How does a protein cover a patch of leucines and other nonpolar residues without stranding the charged and polar groups scattered among them? That is the problem posed by this site, a stretch of helices and loops on a HAD domain-containing protein from Betaproteobacteria. The binder is a nanobody of 114 residues. All structures here are computer models, and every effect on binding is predicted by evaluating them, with nothing measured.

Target sequence: MAIINARDLVLFTDFDGVLHPADEPALDSAGRLLANERLFAWLPILVGILERYPEVRIVVSSDWRRLLDDENLRQVLGPLGSRFAGIVETWGASRADEILAEVRRRKLTHWLAVDDHPSVLAASRLDTRFIPCPPDAGLSAPAVQAMLRKRLTEILEAVIRSSDNYPKADNSV

Starting nanobody: QVQLVESGGGLVQVGGSLRLSCVVSGSVYNLLVIGWYRQAPGKRREMVADIDIFGNTNYAGSVKGRFTISRDNAKKTSYLQMNNVKPEDTGVYYCRLIYAGDYWGQGTQVTVSS

Predicted starting complex, target first:
Amino acid sequence: MAIINARDLVLFTDFDGVLHPADEPALDSAGRLLANERLFAWLPILVGILERYPEVRIVVSSDWRRLLDDENLRQVLGPLGSRFAGIVETWGASRADEILAEVRRRKLTHWLAVDDHPSVLAASRLDTRFIPCPPDAGLSAPAVQAMLRKRLTEILEAVIRSSDNYPKADNSV
Amino acid sequence: QVQLVESGGGLVQVGGSLRLSCVVSGSVYNLLVIGWYRQAPGKRREMVADIDIFGNTNYAGSVKGRFTISRDNAKKTSYLQMNNVKPEDTGVYYCRLIYAGDYWGQGTQVTVSS
């Protein structure tokens, strides 16, 4: 079980339509990888975005979690595997509902979700922590990248402000 | 920049064994699917074997039971162990990697002689 500190941000991460296009199956029903040249083509984008944010932990919201164990999920995340903090274990009527239930179960204060599911798009209209992806572009879309960077900055600045409200000796050099 | 370099090809007698290696270098996080293809003179390039990141393998019917594909993720290397080789195994063997693209090596010649 991965430990999530109060200053950590959980990024609920979908795979299909986020890290690669959604328009082809990537796994068969036995969890075997169906080769295509587009698989995980956008993972390097997420690696680059998160490079400045060591506090970000990854909880997998992808349907891949139903077919793959934690070690295989960690492996497909490549350099982000060290950030792996589990899967969405809660059930809900929609993807957005499952994510919200997981937020409550883990008692998360700081989180975001990147996902191409229609319920995430709908939820994003009322909650900016949901970052909807176009299924055919995912993280390759400049708008998604800009939104993710913006939300990460906003949350981390808020975390810093909360920490600065405590009396402390500060070594600002 | 992703590069694939095959080695281990050469002359082998019918019924003998040979081990091919493919070393992947450059900006590669994962060997999602890595495999071997071959092209005999006058024929089309055909799949021989591949292996995915989880260890699942696929083999052409003509090589099942004789060839074994494996990989070493730490060395970013795939191996093709060729046992009990036959004249029809003669050809240029190419390594192929599918990871954020489709990459091919330059090939290594295998010649099976009687």
């Amino acid at each position: 079980m991965a430990i999530i500190n109060a200053r950590d941000l959980v990024l609920f991460t979908d795979f299909d339509g986020v890290l690669h296009p959604a328009d082809e199956p990537a796994l068969d029903s036995a969890g075997r990888l169906l080769a295509n040249e587009r698989l995980f083509a956008w993972l390097p984008i997420l690696v680059g975005i998160l490079e400045r944010y060591p506090e970000v932990r990854i909880v997998v919201s992808s349907d891949w979690r139903r077919l793959l164990d934690d070690e295989n999920l960690r492996q497909v995340l490549g350099p982000l595997g060290s950030r792996f903090a589990g899967i969405v274990e809660t059930w809900g009527a929609s993807r957005a509902d499952e994510i919200l239930a997981e937020v409550r179960r883990r008692k998360l204060t700081h989180w975001l979700a990147v996902d191409d599911h229609p319920s995430v798009l709908a939820a994003s209209r009322l909650d900016t922590r949901f970052i909807p992806c176009p299924p055919d572009a995912g993280l390759s879309a400049p708008a998604v990248q800009a939104m993710l960077r913006k939300r990460l900055t906003e949350i981390l600045e808020a975390v810093i402000r909360s920490s600065d409200n405590y009396p402390k000796a500060d070594n600002s050099v | 920049q992703v590069q694939l370099v095959e080695s281990g090809g050469g002359l082998v007698q019918v019924g003998g064994s040979l081990r091919l290696s493919c070393v992947v270098s450059g900006s590669v996080y994962n060997l999602l699917v890595i495999g071997w293809y071959r092209q005999a003179p006058g024929k089309r390039r055909e799949m021989v074997a591949d292996i995915d990141i989880f260890g699942n393998t696929n083999y052409a019917g003509s090589v099942k039971g004789r060839f074994t594909i494996s990989r070493d993720n730490a060395k970013k290397t795939s191996y093709l162990q060729m046992n009990n080789v036959k004249p029809e195994d003669t050809g240029v063997y190419y390594c192929r990697l599918i990871y954020a693209g489709d990459y091919w090596g330059q090939g290594t010649q295998v010649t099976v002689s009687s």

Numbering is sequential along each chain and follows no antibody convention. At the outset, the binder's CDR1 and CDR2 loops meet around the target's Leu33, while CDR3 reaches the target's Ala35, Asn36 and Glu37. Each trial swaps binder residues in the incumbent, the best design so far, and is compared with it.

## Trial 1: positions 54, 100 and 102

Swapping phenylalanine 54 to tyrosine, alanine 100 to serine and aspartate 102 to threonine is predicted to destabilize the complex greatly. The binder's Phe54 originally lies against the target's Leu33, Leu68, Asn72 and Val76, mostly nonpolar surroundings where a hydroxyl might be costly to bury. The variant yields no reliable binding geometry, however, and the swaps cannot be judged separately.

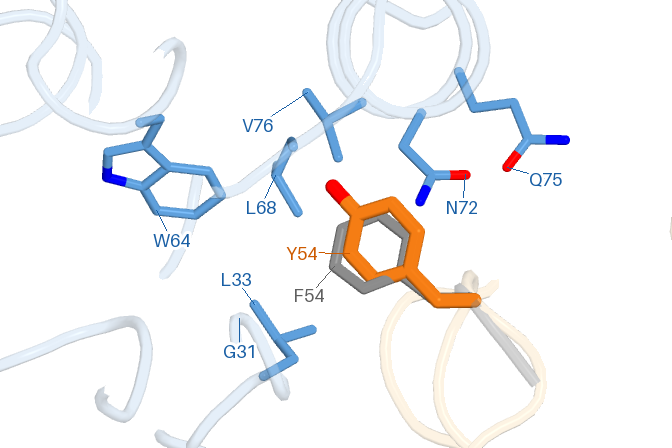
Phenylalanine 54 to tyrosine, overlaid on the earlier pose near target Leu33, Leu68 and Val76, with the old side chain gray, the new orange and the target blue. Each close-up shows one of several predicted models, with close polar atoms joined by dashes; the text counts only contacts that most of the models share.

## Trial 2: positions 30, 53 and 100

Together, asparagine 30 to phenylalanine, isoleucine 53 to leucine and alanine 100 to glycine are predicted to destabilize the complex. In the incumbent, Ile53 rests on the target's Gln75, while Asn30 and Ala100 only graze the surface. The variant's placement is uncertain, leaving the cause unresolved.

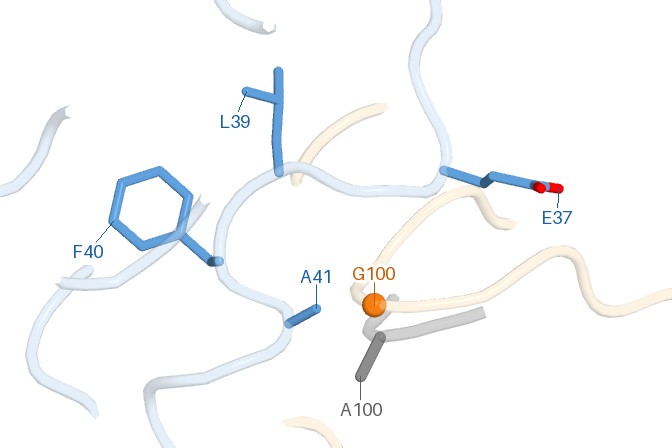
Alanine 100 to glycine, beside target Leu39, Phe40 and Ala41.

## Trial 3: positions 30 and 58

Asparagine 30 to isoleucine, paired with asparagine 58 to aspartate, is predicted to stabilize the complex. Ile30 settles against the target's Gln75 and Val76, and Asp58 forms a salt bridge with the target's Arg32, where Asn58 had no lasting partner. Elsewhere, the binder's Asp102 no longer holds its charge close to that of the target's Glu37. Nonpolar burial and charge pairing may both contribute, and both swaps are carried forward.

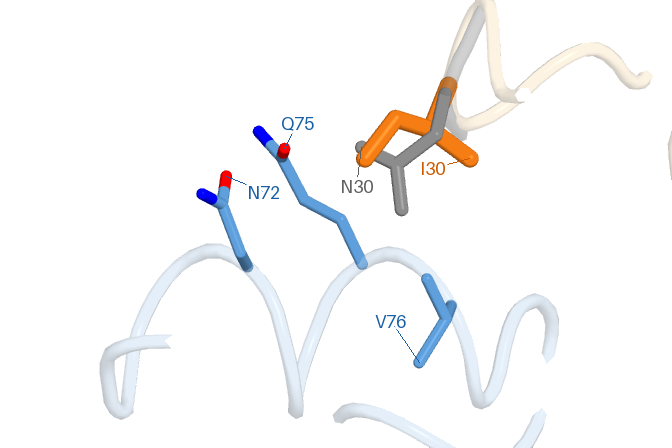
Asparagine 30 to isoleucine, with the old binder overlaid on the new pose near target Gln75 and Val76.

## Trial 4: position 101

Glycine 101 to histidine is predicted to destabilize the complex. Glycine brushes the target's Glu37 and Leu39, and histidine brushes only Glu37. Such faint contacts explain little, though the loop may need glycine's backbone freedom.

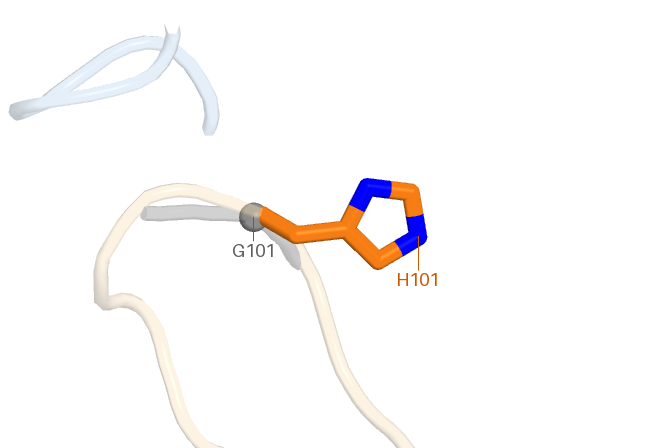
Glycine 101 to histidine, with no target residue near enough to be drawn.

## Trial 5: position 99

With tyrosine 99 to arginine, the prediction is a sharply destabilized complex. Tyr99 lies against the target's Phe40 and Val76 and hydrogen-bonds to the backbone of Val76 and Gly78. The arginine variant cannot be placed with confidence. A flexible, charged chain probably cannot reproduce this combination of a flat ring and a precisely held hydroxyl.

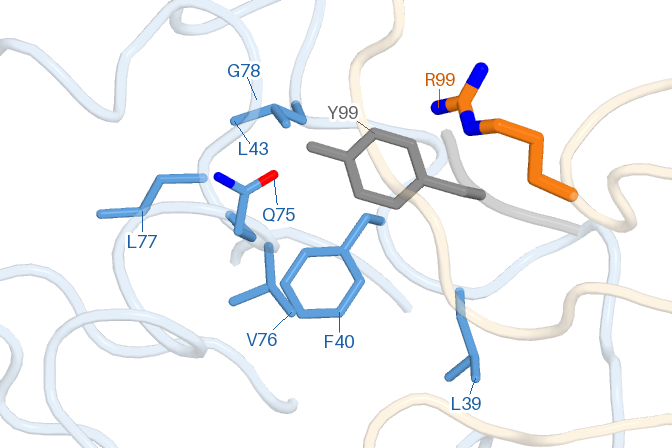
Tyrosine 99 to arginine, near target Phe40, Val76 and Gly78.

## Trial 6: positions 29, 30 and 54

Tyrosine 29 to leucine, isoleucine 30 to valine and phenylalanine 54 to tyrosine are jointly predicted to destabilize the complex severely. The incumbent's Tyr29 covers the target's Gly78 and Pro79, and its Phe54 now sits among the target's Leu27, Leu33, Leu67 and Leu68. No dependable pose emerges for the variant. Tyr54 again accompanies a large loss, but never appears alone.

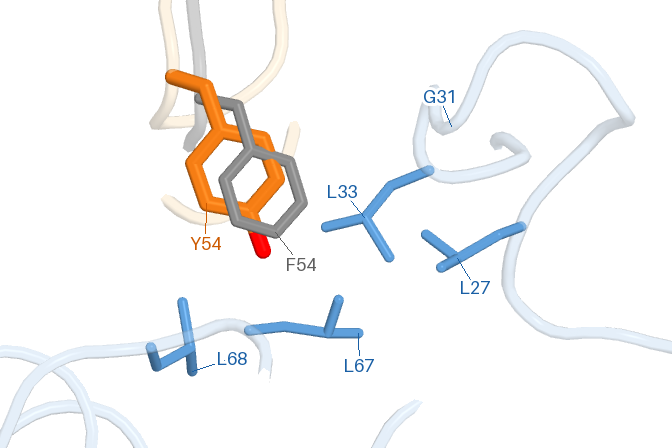
Phenylalanine 54 to tyrosine, overlaid on the earlier pose among target Leu27, Leu33, Leu67 and Leu68.

## Trial 7: position 102

Aspartate 102 to valine is predicted to stabilize the complex. Both residues lie against the target's Glu37, but valine can plausibly cover the hydrocarbon part of that side chain without bringing another negative charge. The gain comes despite some lost packing elsewhere, including that of the binder's Val33 against the target's Ala35. Val102 joins the incumbent.

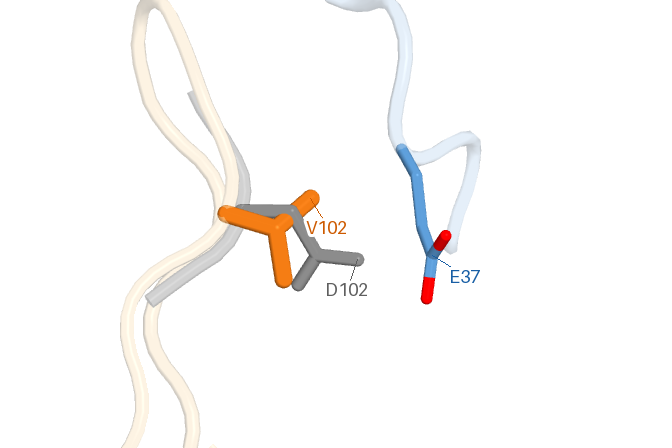
Aspartate 102 to valine, next to target Glu37.

## Trial 8: position 52

Aspartate 52 to phenylalanine is predicted to leave the stability of the complex essentially unchanged. The ring spreads over the target's Leu33, Leu34 and Ala35 but gives up aspartate's hydrogen bond to the Leu33 backbone. The binder also loses hydrogen bonds from Asn56 and Thr57, and the salt bridge from Asp58. Added packing seems to offset the polar losses, and the incumbent keeps Asp52.

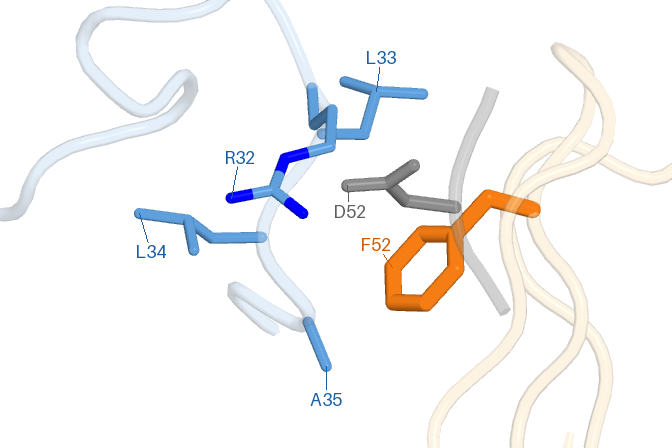
Aspartate 52 to phenylalanine, along target Leu33, Leu34 and Ala35.

## Trial 9: position 102

Valine 102 to threonine is predicted to destabilize the complex. Threonine has nearly valine's shape, with a hydroxyl replacing a methyl, yet it scarcely reaches the target's Glu37. Since valine outperforms both aspartate and threonine, nonpolar character seems to matter here beyond the removal of charge.

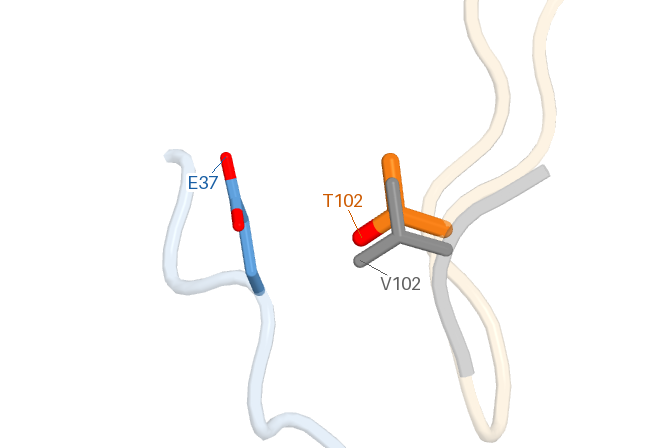
Valine 102 to threonine, next to target Glu37.

## Trial 10: positions 33, 54 and 57

The combination of valine 33 to isoleucine, phenylalanine 54 to valine and threonine 57 to alanine is predicted to stabilize the complex. The longer Ile33 keeps the target's Leu33 and adds Ala35. Val54 only skims the target's Leu67, Leu68 and Asn72, and Ala57 lacks threonine's backbone hydrogen bond to the target's Arg32. With so much contact surrendered, the gain is hard to explain or assign, though it shows that an aromatic ring at 54 is dispensable. All three swaps are kept.

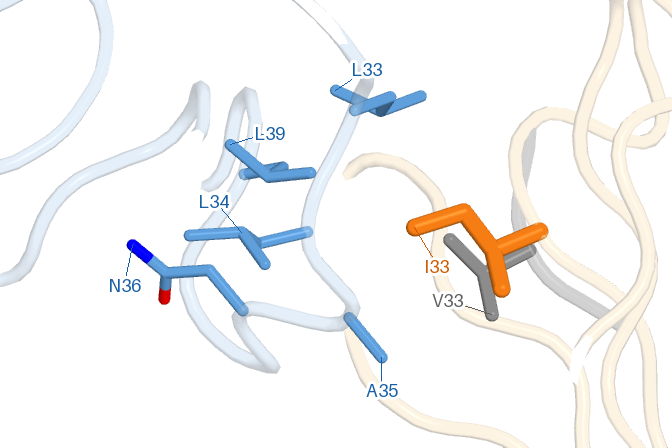
Valine 33 to isoleucine, near target Leu33 and Ala35.

## Trial 11: positions 30 and 99

Isoleucine 30 to methionine with tyrosine 99 to tryptophan is predicted to destabilize the complex greatly. Met30 retains the target's Gln75 and Val76. Trp99 touches the target's Gly78, but loses tyrosine's packing against Phe40 and Val76 and its hydrogen bonds to the target backbone. That makes tryptophan the likelier cause, although it is not tested alone.

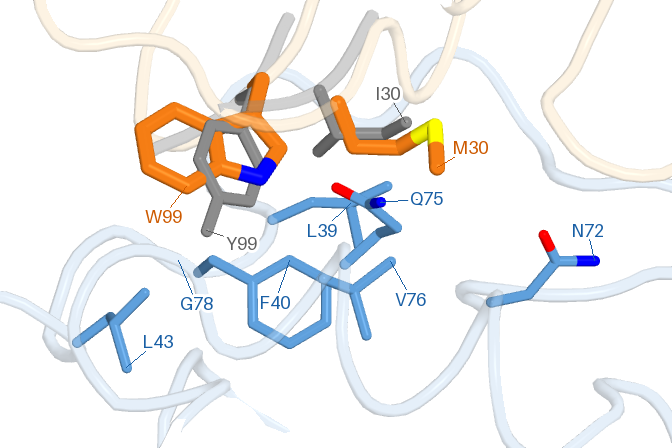
Tyrosine 99 to tryptophan and isoleucine 30 to methionine, near target Phe40, Gln75, Val76 and Gly78.

## Trial 12: positions 30 and 102

For isoleucine 30 to aspartate plus valine 102 to tyrosine, the model predicts a strongly destabilized complex. It finds no trustworthy pose. Aspartate may put a charge against the target's Val76, and tyrosine may be too bulky for valine's place beside the target's Glu37. Either could be responsible.

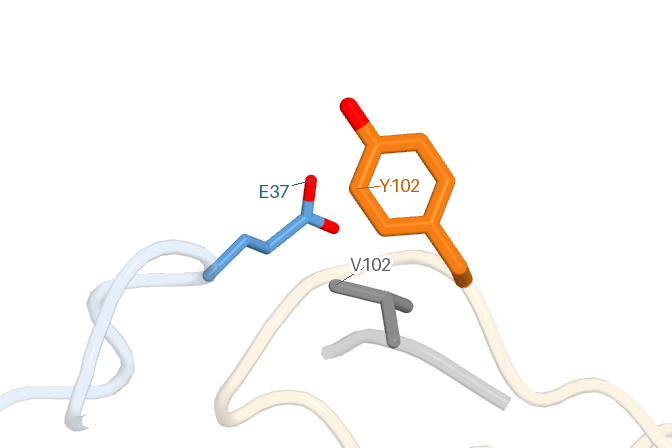
Valine 102 to tyrosine, overlaid on the earlier pose beside target Glu37.

## Trial 13: position 98

Isoleucine 98 to valine is predicted to destabilize the complex. Isoleucine spans the target's Ala35, Asn36 and Glu37, whereas valine, a carbon shorter, keeps only Glu37. The binder's Asp52 regains its hydrogen bond to the target's Leu33 backbone, but this apparently fails to compensate.

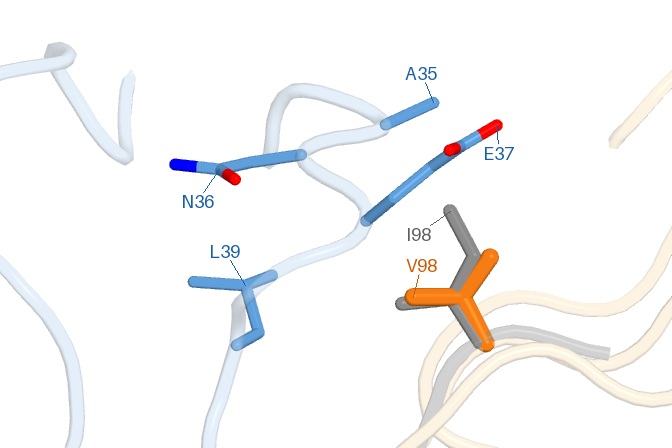
Isoleucine 98 to valine, along target Ala35, Asn36 and Glu37.

## Trial 14: position 33

Swapping isoleucine 33 to proline is predicted to destabilize the complex severely. Proline abandons the target's Leu33 and Ala35 and merely grazes Leu39. The binder's Leu32 also leaves the target's Leu39 and Phe40, and its Tyr29 leaves Pro79. This spread of losses suggests that proline's constrained backbone distorts CDR1.

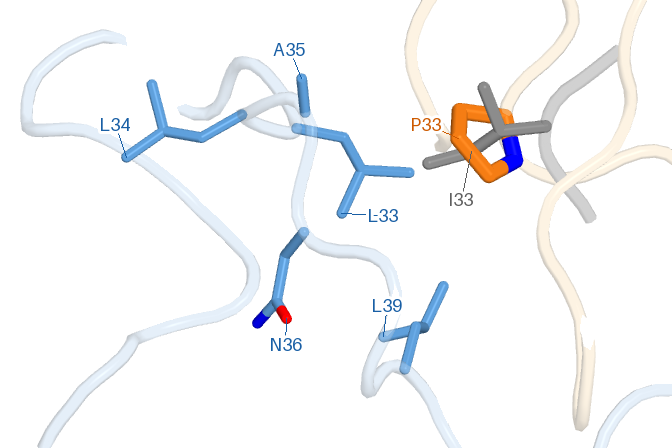
Isoleucine 33 to proline, near target Leu33, Ala35 and Leu39.

## Trial 15: positions 33 and 99

Isoleucine 33 to glycine and tyrosine 99 to phenylalanine together are predicted to destabilize the complex greatly. Glycine removes the side chain that covers the target's Leu33 and Ala35, and phenylalanine lacks the hydroxyl for bonding to the target backbone. With no settled pose for the variant, the blame cannot be divided.

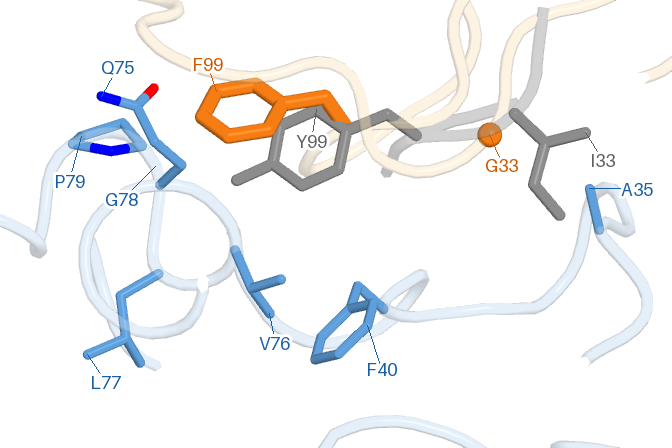
Tyrosine 99 to phenylalanine and isoleucine 33 to glycine, near target Ala35, Phe40, Val76 and Gly78.

## Trial 16: position 30

Isoleucine 30 to valine is predicted to stabilize the complex. Both side chains rest against the target's Gln75 and Val76, so the contacts offer no explanation; the smaller one may simply fit more easily. Val30 enters the incumbent. Its presence in trial 6, on an earlier background, shows how a useful swap can be hidden by its companions.

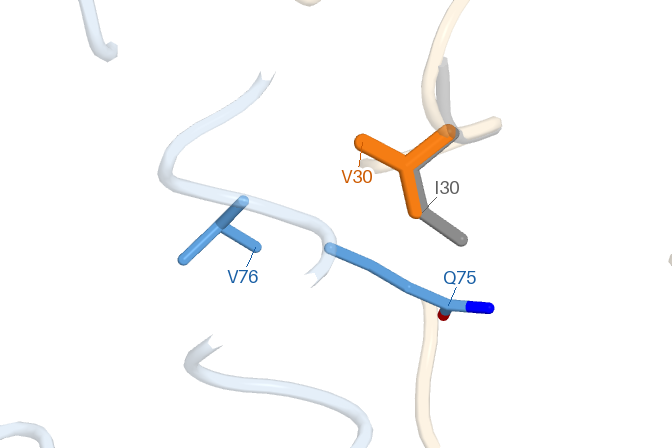
Isoleucine 30 to valine, against target Gln75 and Val76.

## Trial 17: position 98

Isoleucine 98 to valine, now alongside Val30, is again predicted to destabilize the complex. The target's Ala35 and Asn36 once more drop out of contact, leaving Glu37. The repetition supports the inference that this position needs isoleucine's reach.

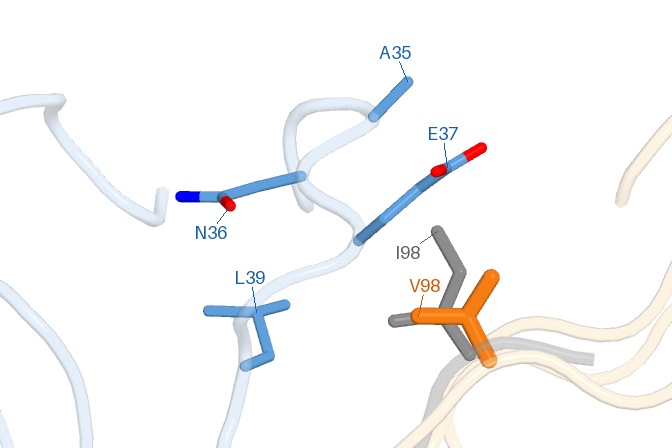
Isoleucine 98 to valine, near target Ala35, Asn36 and Glu37.

## What the site asks of a binder

The best design overall comes from trial 16 and differs from the start at Val30, Ile33, Val54, Ala57, Asp58 and Val102. Its interface is modelled with confidence, and its complex is predicted to be far more stable than the starting one.

Final nanobody: QVQLVESGGGLVQVGGSLRLSCVVSGSVYVLLIIGWYRQAPGKRREMVADIDIVGNADYAGSVKGRFTISRDNAKKTSYLQMNNVKPEDTGVYYCRLIYAGVYWGQGTQVTVSS

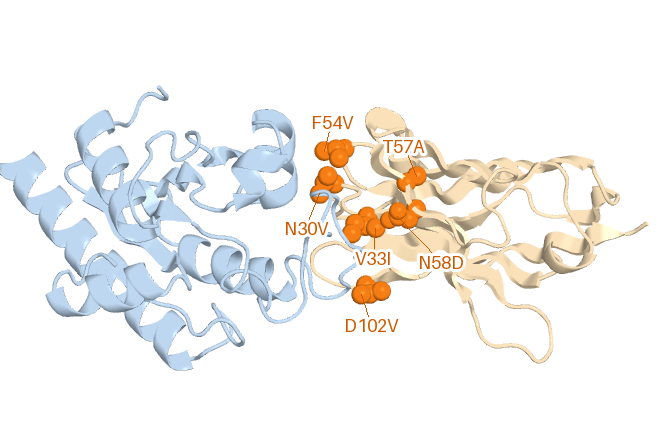
The final complex, with the target pale blue, the binder pale orange and side chains that differ from the start as orange spheres.

The predictions favor tyrosine at binder position 99, with its ring against the target's Phe40 and Val76 and its hydroxyl available to the target backbone. Around it they favor closely sized aliphatic side chains: valine at 30 against the target's Gln75 and Val76, isoleucine at 33 over Leu33 and Ala35, isoleucine at 98 along Ala35 to Glu37, and valine at 102 beside Glu37. The binder's Tyr29 and Leu32 extend this cover, though neither is varied alone. Opposite charges complete the modelled interface, with the binder's Asp58 paired to the target's Arg32 and its Arg96 to Glu37.

The predictions argue against arginine at 99, proline at 33, valine at 98, histidine at 101, and aspartate or threonine at 102. Tyrosine at 54 and other replacements for Tyr99 are suspect, but only on the evidence of combined swaps.